# Mutating an antibody Fv against a bacterial DUF1844 protein

The target, a bacterial DUF1844 domain-containing protein: MLVSYLSTTAMFQLGLLPGPGGERISPDLANARRTIDLLGVLERKTCGNLTAEEAQLLDDVLADLRMGYVEMENRLAKKRK

The starting Fv: VH: EVQLQQSGAELVKPGASVKLSCTASGFTYTSYYDHWVKQRPEQGLEWIGRINSVNGKTKYDPKFQGKATITADTSSNSAYLQLSSLTSEDTAVYYCSRSLPLSFLQYWGQGTLVTVSA VL: DIQMTQSPSSLSASLGGKVTITCKASQDVHIWLAWYQHKPGKGPRLLIHYISVLEPGIPSRFSGSGSGRDYSFSISNLEPEDIATYYCLQRYPLSTFGGGTKLEIK

Structure prediction before any mutation:
């Protein structure tokens, strides 16, 4: 539940989901990084207390959020050229 | 403009191995997954597995453990599916697909028919 | 592993009508659900991702909804081009397709 909330929040901040009214949301890399870092803390603090499925889901989603962050950062850097 | 081009149809004997290829063009992202999907005649789609473009790690559906091996060559923008110890159950169309992280299988190849016949 | 049970397996409907297809997951799949259209001789086409978000270029007569384990996909104002097989897909940690629904228009 908390993992789903934070994951969804990070996806909004990366510009991957539409807003509540269907509007496009500009990427906010600073807040996306903070949200991803919070998920990393959650992963460490719950280590050994998750089911195998929960742990695998969290691990995969967190890895993908980090990859998505880097990809968005690179694309924004290219636009500034 | 993104295109995934798959290798041509294969006719192979039981017990042999086959290696299918998939090459992407028009794709500019560096972080992605390449997936393989099986469809037997008059059957549904079955996800086989995927490979991570950044670290090369693979994941497979348990039904394909030991049957399928997915590899990639990022310098040629290509992914591969090797099928071993072929049986009639492996006769199918095999699709490659590419997804971005946190996304779904958006880009698809045209499919490759593999026919296993004595 | 997550199992996706899709129903019905086949469906026949009239032009201009509405159909609804369901997928039930063996566990909560959160937002990680998509719907695909598949026509013979072509690769599958992504219609809807994140449960209800239409892909660019997909007509608004396609819709998706659901939460938890229960998901629905609907097509309204059916057109001849909608003849296809439709699949749900869940993502994470592994991907699983539903069994498919073959749509015919009479």
């Amino acid at each position: 539940m908390l993992v789903s909330y934070l994951s969804t929040t990070a996806m909004f901040q990366l510009g991957l989901l539409p807003g509540p009214g269907g509007e496009r949301i500009s990427p906010d890399l600073a807040n996306a990084r903070r949200t991803i870092d919070l998920l990393g803390v959650l992963e460490r603090k719950t280590c050994g207390n998750l089911t195998a499925e929960e742990a695998q889901l969290l691990d995969d989603v967190l890895a993908d959020l980090r990859m998505g962050y880097v990809e968005m950062e690179n694309r924004l850097a290219k636009k500034r050229k | 403009e993104v295109q995934l081009q798959q290798s041509g149809a294969e006719l192979v004997k039981p017990g042999a191995s086959v290696k299918l290829s998939c090459t992407a063009s028009g794709f500019t992202y560096t972080s992605y997954y390449d997936h393989w999907v099986k469809q037997r005649p008059e059957q549904g789609l079955e996800w086989i597995g995927r490979i991570n473009s950044v670290n090369g790690k693979t994941k497979y559906d348990p039904k394909f453990q030991g049957k399928a091996t997915i590899t990639a060559d990022t310098s040629s923008n290509s992914a591969y599916l090797q099928l071993s110890s072929l049986t009639s159950e492996d006769t199918a169309v095999y699709y490659c697909s590419r997804s971005l992280p946190l996304s779904f299988l958006q880009y698809w190849g045209q499919g490759t028919l593999v026919t296993v016949s004595a | 592993d997550i199992q996706m049970t899709q129903s019905p397996s086949s469906l026949s409907a009239s032009l201009g009508g509405k159909v609804t297809i369901t997928c039930k997951a063996s566990q909560d799949v959160h937002i990680w659900l998509a719907w695909y259209q598949h026509k013979p001789g072509k690769g599958p086409r992504l219609l809807i991702h994140y449960i209800s978000v239409l892909e660019p270029g997909i007509p608004s007569r396609f819709s998706g909804s659901g939460s938890g384990r229960d998901y629905s996909f609907s097509i309204s104002n059916l057109e001849p081009e909608d003849i296809a097989t439709y699949y749900c897909l869940q993502r994470y940690p592994l991907s699983t397709f539903g069994g498919g629904t073959k749509l015919e228009i009479k």

The site is mostly helical. Target M11, L16, L17 and L65 form a hydrophobic patch, while M67 lies among the acidic D60, D64 and E71. Antibody residues are marked heavy or light, and unmarked residues belong to the target. Numbering is sequential along each chain.

All structures and outcomes here come from computational prediction, not from experiments. Each variant is built on the parent, the best design so far, and compared with it.

## Heavy Y29R

In CDR-H1, heavy Y29 lies against E71 and hydrogen-bonds to R75. Arginine is predicted to be neutral, so the parent stays. Its positive charge sits near R75 and heavy T30 loses a hydrogen bond to E71, yet neither carries an evident cost.

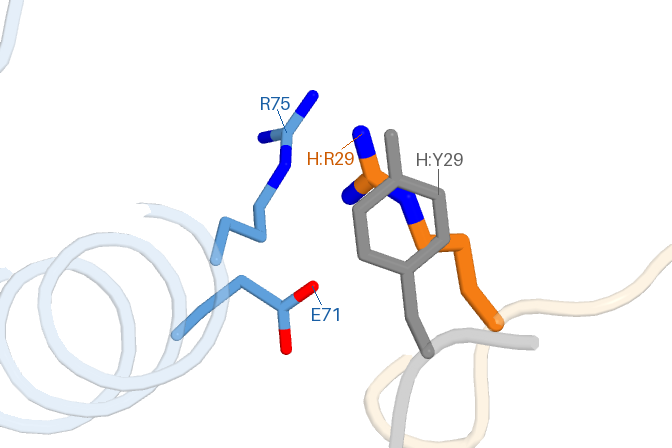
Heavy Y29R near E71 and R75, with the old side chain gray, the new one orange and target residues blue. The close-ups each come from a single predicted structure, whose polar contacts are dashed; the description keeps to bonds found in a majority of the models.

## Heavy Y33E, light I31L and light Y50L

Heavy Y33 hydrogen-bonds to D64, while light I31 and Y50 cover M11. Predicted affinity is far lower, and no reliable binding pose emerges. Glutamate may repel D64, though the mutations cannot be separated.

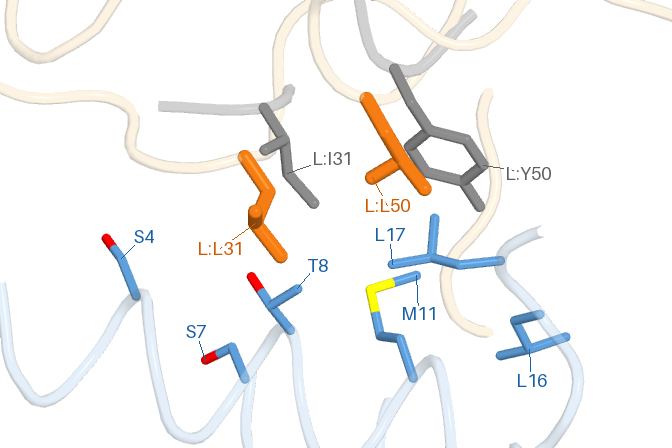
Light I31L and Y50L beside target M11, L16 and L17.

## Light H30S

Light H30, in CDR-L1, touches and hydrogen-bonds to S4. Serine outperforms it in silico and joins the parent. It only grazes S4 and T8, so the contacts leave the gain unexplained.

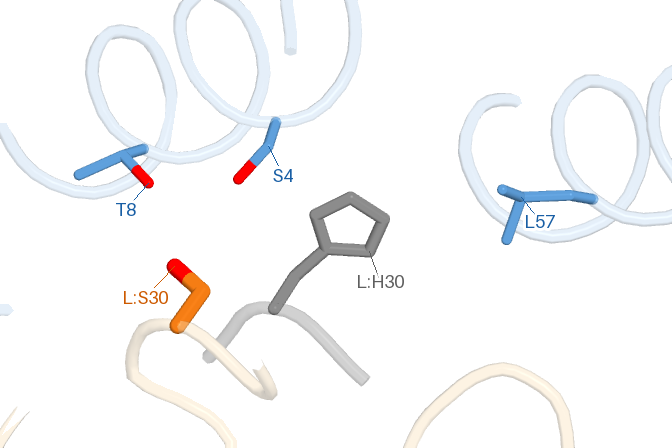
Light H30S beside target S4 and T8.

## Heavy P101D

Heavy P101, in CDR-H3, rests on M67, G68 and E71. Aspartate is predicted to weaken binding sharply. Its carboxylate lands near D64, probably trading nonpolar packing for repulsion.

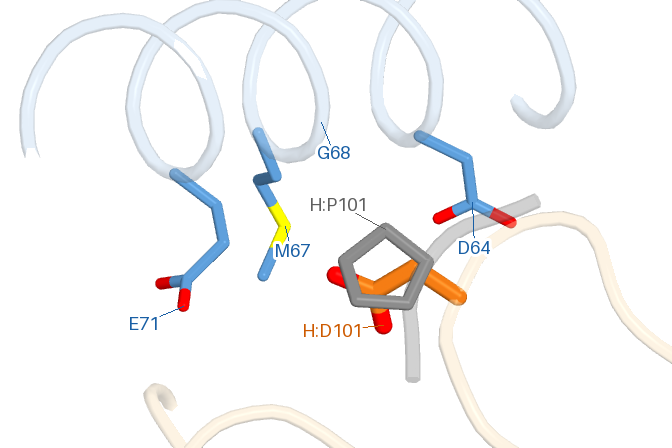
Heavy P101D among target D64, M67, G68 and E71.

## Heavy K59S, heavy L102Q and light Y92H

Heavy K59 forms a salt bridge with D60, heavy L102 sits in the hydrophobic patch, and light Y92 touches L57 and V61. The combination is expected to hurt badly. That bridge and the tyrosine's contacts vanish. Glutamine adds a hydrogen bond to D64, but burying its polar amide may be costly.

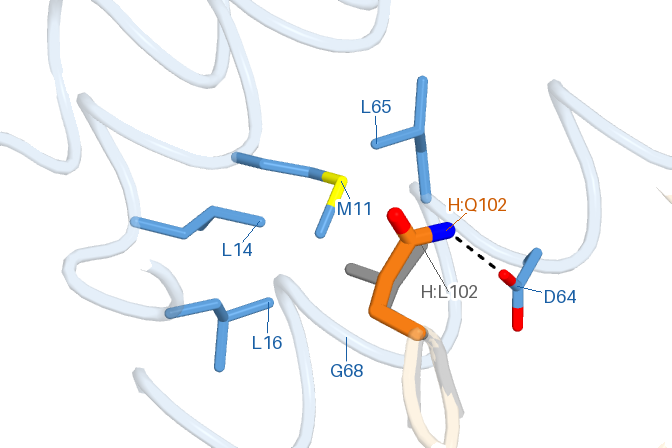
Heavy L102Q among target M11, L16, D64 and L65.

## Light Y50S, R91I and L94T

Light Y50 covers M11 and L17, light R91 pairs with D64, and light L94 has no stable contact. This variant underperforms heavily in silico. Serine scarcely reaches L17 and the other new residues engage nothing, so lost packing and the missing salt bridge are both plausible causes.

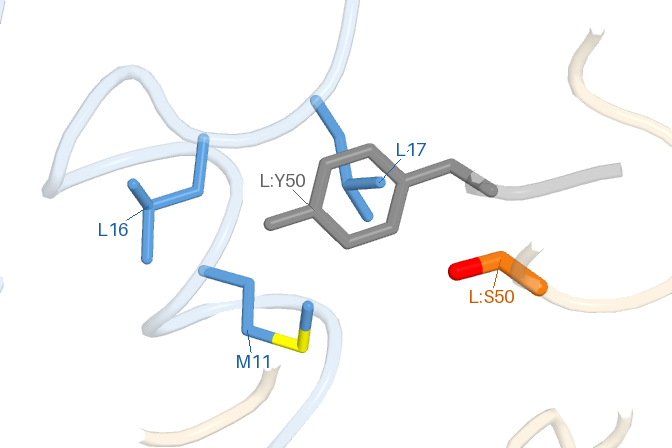
Light Y50S beside target M11, L16 and L17.

## Heavy Y33R, heavy R50S and light S30A

Heavy Y33 contacts D64 and M67, heavy R50 brushes D60, and light S30 grazes S4 and T8. Together, the mutations are predicted to be strongly deleterious. The new arginine pairs with D64 while light R91 loses that bridge, suggesting competition for one carboxylate. The tyrosine's packing against M67 also goes.

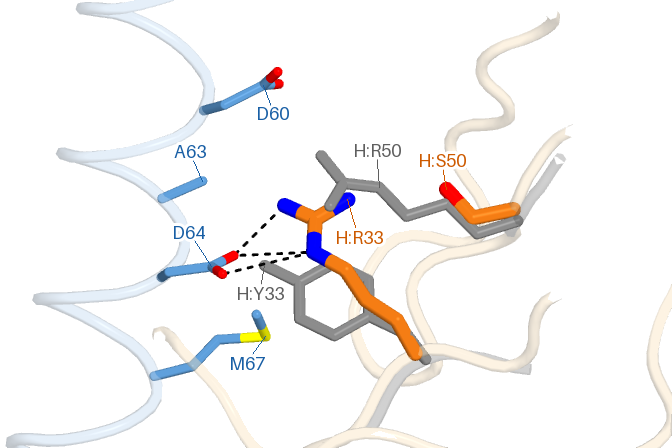
Heavy Y33R and R50S near target D60, D64 and M67.

## Heavy Y32V, P101M and L102I

Heavy Y32 skims M67, heavy P101 rests on it, and heavy L102 occupies the hydrophobic patch. Predicted affinity is much lower. Methionine reaches D64 and M67, but isoleucine misses L16, and heavy S31, Y33 and N52 all lose M67. The loops may have been pushed out of place.

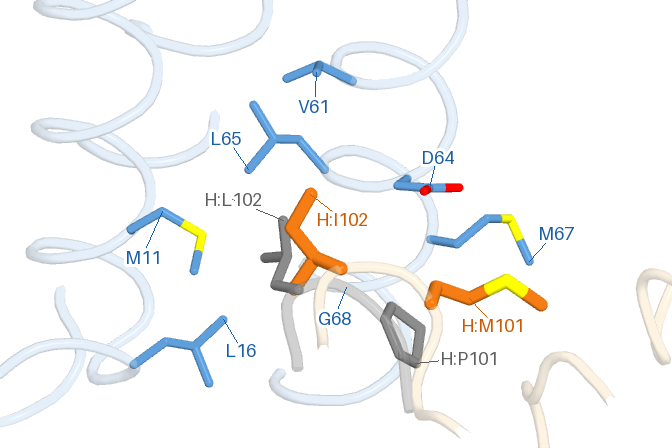
Heavy P101M and L102I near target M11, D64, L65 and M67.

## Heavy L102I

Now heavy L102, which touches M11, L16, D64 and L65, changes alone. Isoleucine is expected to hurt. It keeps those partners, but heavy S31 and P101 lose contacts with E71, perhaps because its shape shifts the fit.

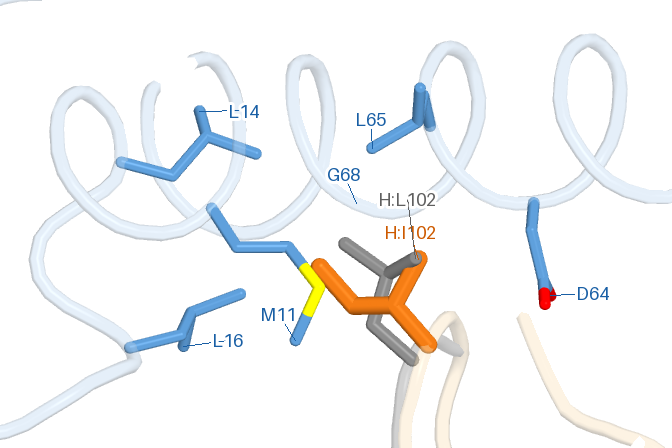
Heavy L102I among target M11, L16, D64 and L65.

## Light Y92N

In CDR-L3, light Y92 leans on L57 and V61. Asparagine is predicted to strengthen binding and is carried forward. It makes no lasting contact, though light P93 now meets L57. The loop may settle better, but the contacts offer little explanation.

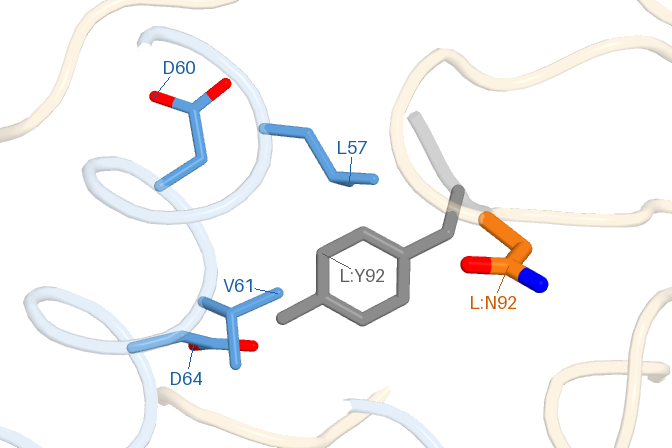
Light Y92N near target L57, D60, V61 and D64.

## Heavy Y29R, heavy L102V and light P93F

Heavy Y29 touches E71, heavy L102 fills the hydrophobic patch, and light P93 meets L57. Predicted affinity is higher, and all three mutations enter the parent.

Arginine now forms a salt bridge with E71, despite nearby R75. Valine gives up L16 but keeps the other contacts, including a backbone hydrogen bond to D64. Phenylalanine spans E53 and L57, and heavy R50 gains a bridge to D60. Better charge pairing and broader packing may both contribute, but no single mutation can take the credit.

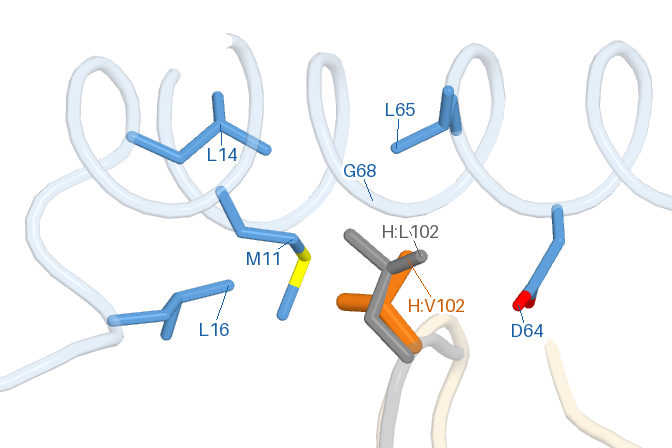
Heavy L102V among target M11, D64, L65 and G68.

## Heavy N52L

Heavy N52, in CDR-H2, lies against M67. Leucine leaves predicted affinity about level and is not kept. It touches the same methionine, suggesting that either side chain supplies enough surface.

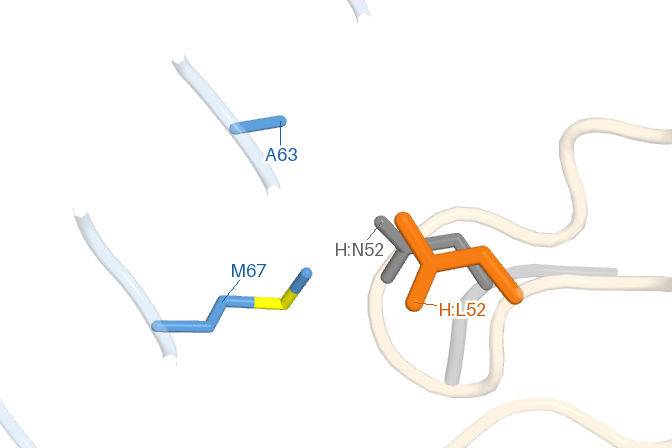
Heavy N52L beside target A63 and M67.

## Heavy N52L, heavy N55D and light I51A

Heavy N52 contacts M67, heavy N55 brushes A63, and light I51 has no regular target partner. The variant underperforms in silico. Leucine holds M67, but heavy R50 loses its bridge to D60. Since heavy N52L alone is tolerated, suspicion falls on the added negative charge near an acidic helix, or on lost support within CDR-L2.

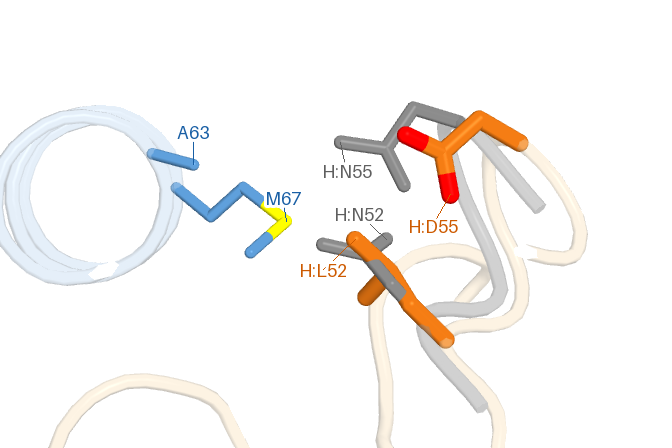
Heavy N52L and N55D beside target A63 and M67.

## Light I31A

Light I31 lies across M11 and L17. Trimming it to alanine is predicted to weaken binding. Only the L17 contact survives, probably because a methyl group is too short to reach both.

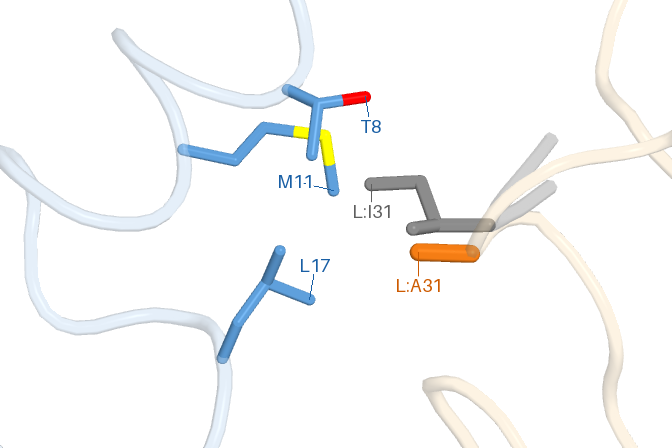
Light I31A near target T8, M11 and L17.

## Light N92Y

Light N92 just brushes L57. Restoring tyrosine is predicted to be neutral, so asparagine stays. The ring rests on L57 again, and asparagine's earlier advantage seems to depend on context, possibly on the neighboring residue, now light F93.

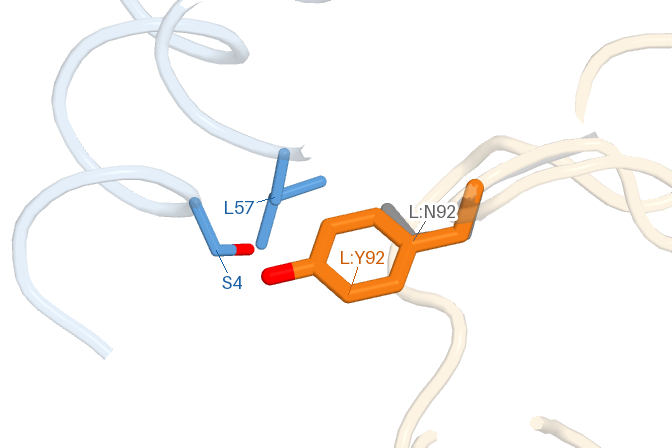
Light N92Y near target S4 and L57.

## Light L94G

Light L94 makes no persistent contact with the target. Glycine performs about equally in silico and is not adopted. It makes none either, suggesting that this side chain matters little to the interface.

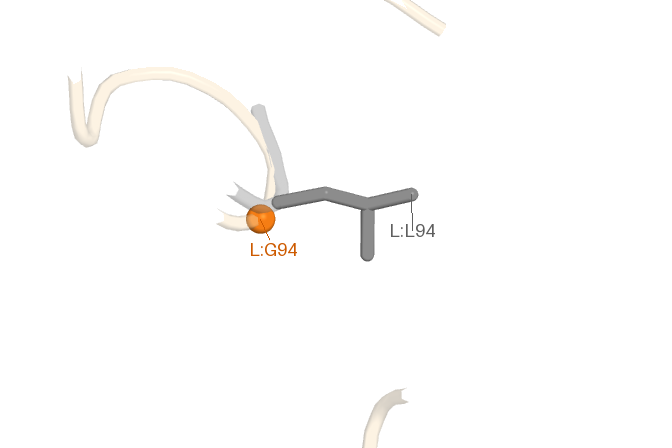
Light L94G, with no target residue close enough to draw.

## Heavy L100V

Heavy L100 only skims E71 and R75. Valine is expected neither to help nor to hurt, and the parent stands. It drops out of contact, but there was apparently little to lose.

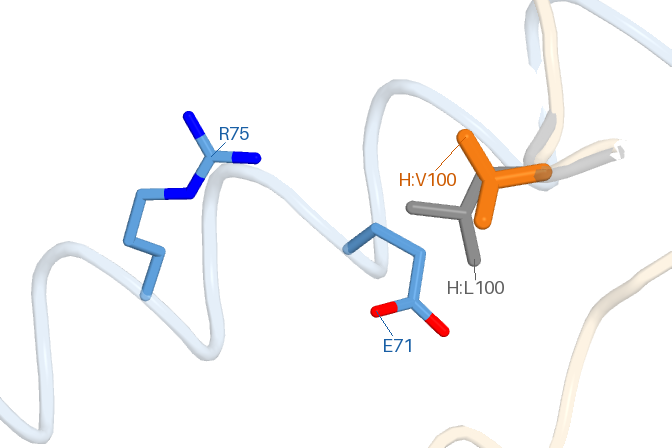
Heavy L100V near target E71 and R75.

## Heavy L100I, light S30G and light I31Y

Heavy L100 grazes E71 and R75, light S30 hydrogen-bonds to S4 and T8 in this parent, and light I31 covers M11 and L17. The set is predicted to be deleterious. Isoleucine meets E71, glycine loses the hydrogen bonds, and tyrosine touches T8, F12, L17 and P18 but not M11. The new packing seems not to repay those losses.

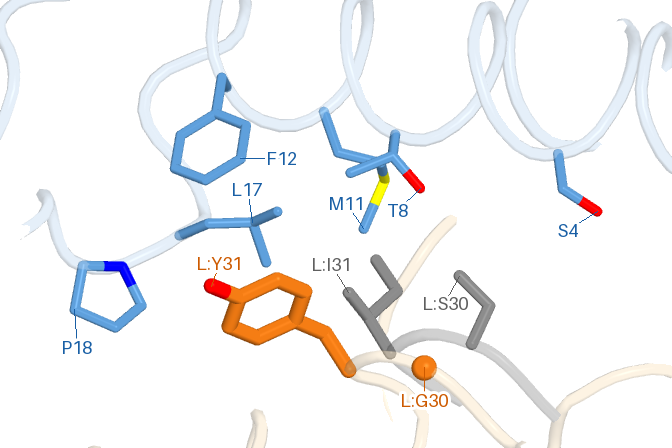
Light S30G and I31Y near target S4, T8, M11, F12, L17 and P18.

## The final design

The best design carries heavy Y29R and L102V with light H30S, Y92N and P93F. It far outperforms the start in silico, and its interface is confidently predicted.

Its sequence: VH: EVQLQQSGAELVKPGASVKLSCTASGFTRTSYYDHWVKQRPEQGLEWIGRINSVNGKTKYDPKFQGKATITADTSSNSAYLQLSSLTSEDTAVYYCSRSLPVSFLQYWGQGTLVTVSA VL: DIQMTQSPSSLSASLGGKVTITCKASQDVSIWLAWYQHKPGKGPRLLIHYISVLEPGIPSRFSGSGSGRDYSFSISNLEPEDIATYYCLQRNFLSTFGGGTKLEIK

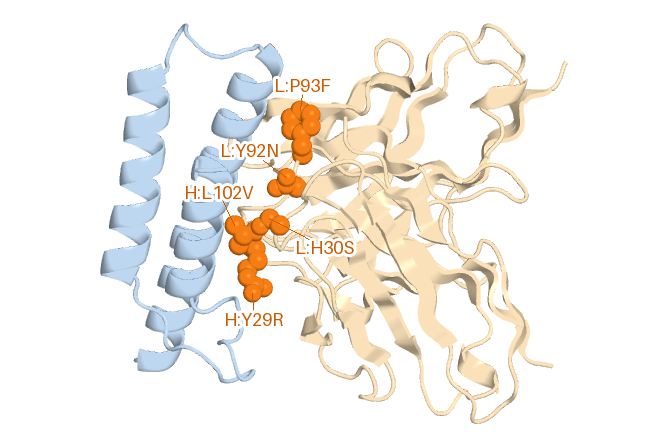
The final complex, with the target pale blue, the antibody pale orange and the mutated side chains as orange spheres.

## What this target wants

The predictions favor nonpolar cover for both interface methionines. Light I31, W32 and Y50 join heavy V102 around M11, while heavy S31, Y33, N52, V54 and P101 surround M67. Shape appears to matter at heavy 102, where leucine and valine feature in favored designs but isoleucine is predicted to hurt.

Along the acidic helix, they favor a spread of positive charges: heavy K57 at D59, heavy R50 and K59 at D60, light R91 at D64 and, in combination, heavy R29 at E71. Heavy Y33 adds a hydrogen bond to D64. Elsewhere, a small polar serine suits light 30, and an aromatic ring fits at light 93. Heavy 52 and 100 and light 92 and 94 tolerate some change.

They argue against placing an acid near D64 or shortening light I31. Less certainly, since the evidence comes from combined mutations, they disfavor a polar side chain at heavy 102, replacing heavy Y33, and giving up the salt bridges to D60 and D64.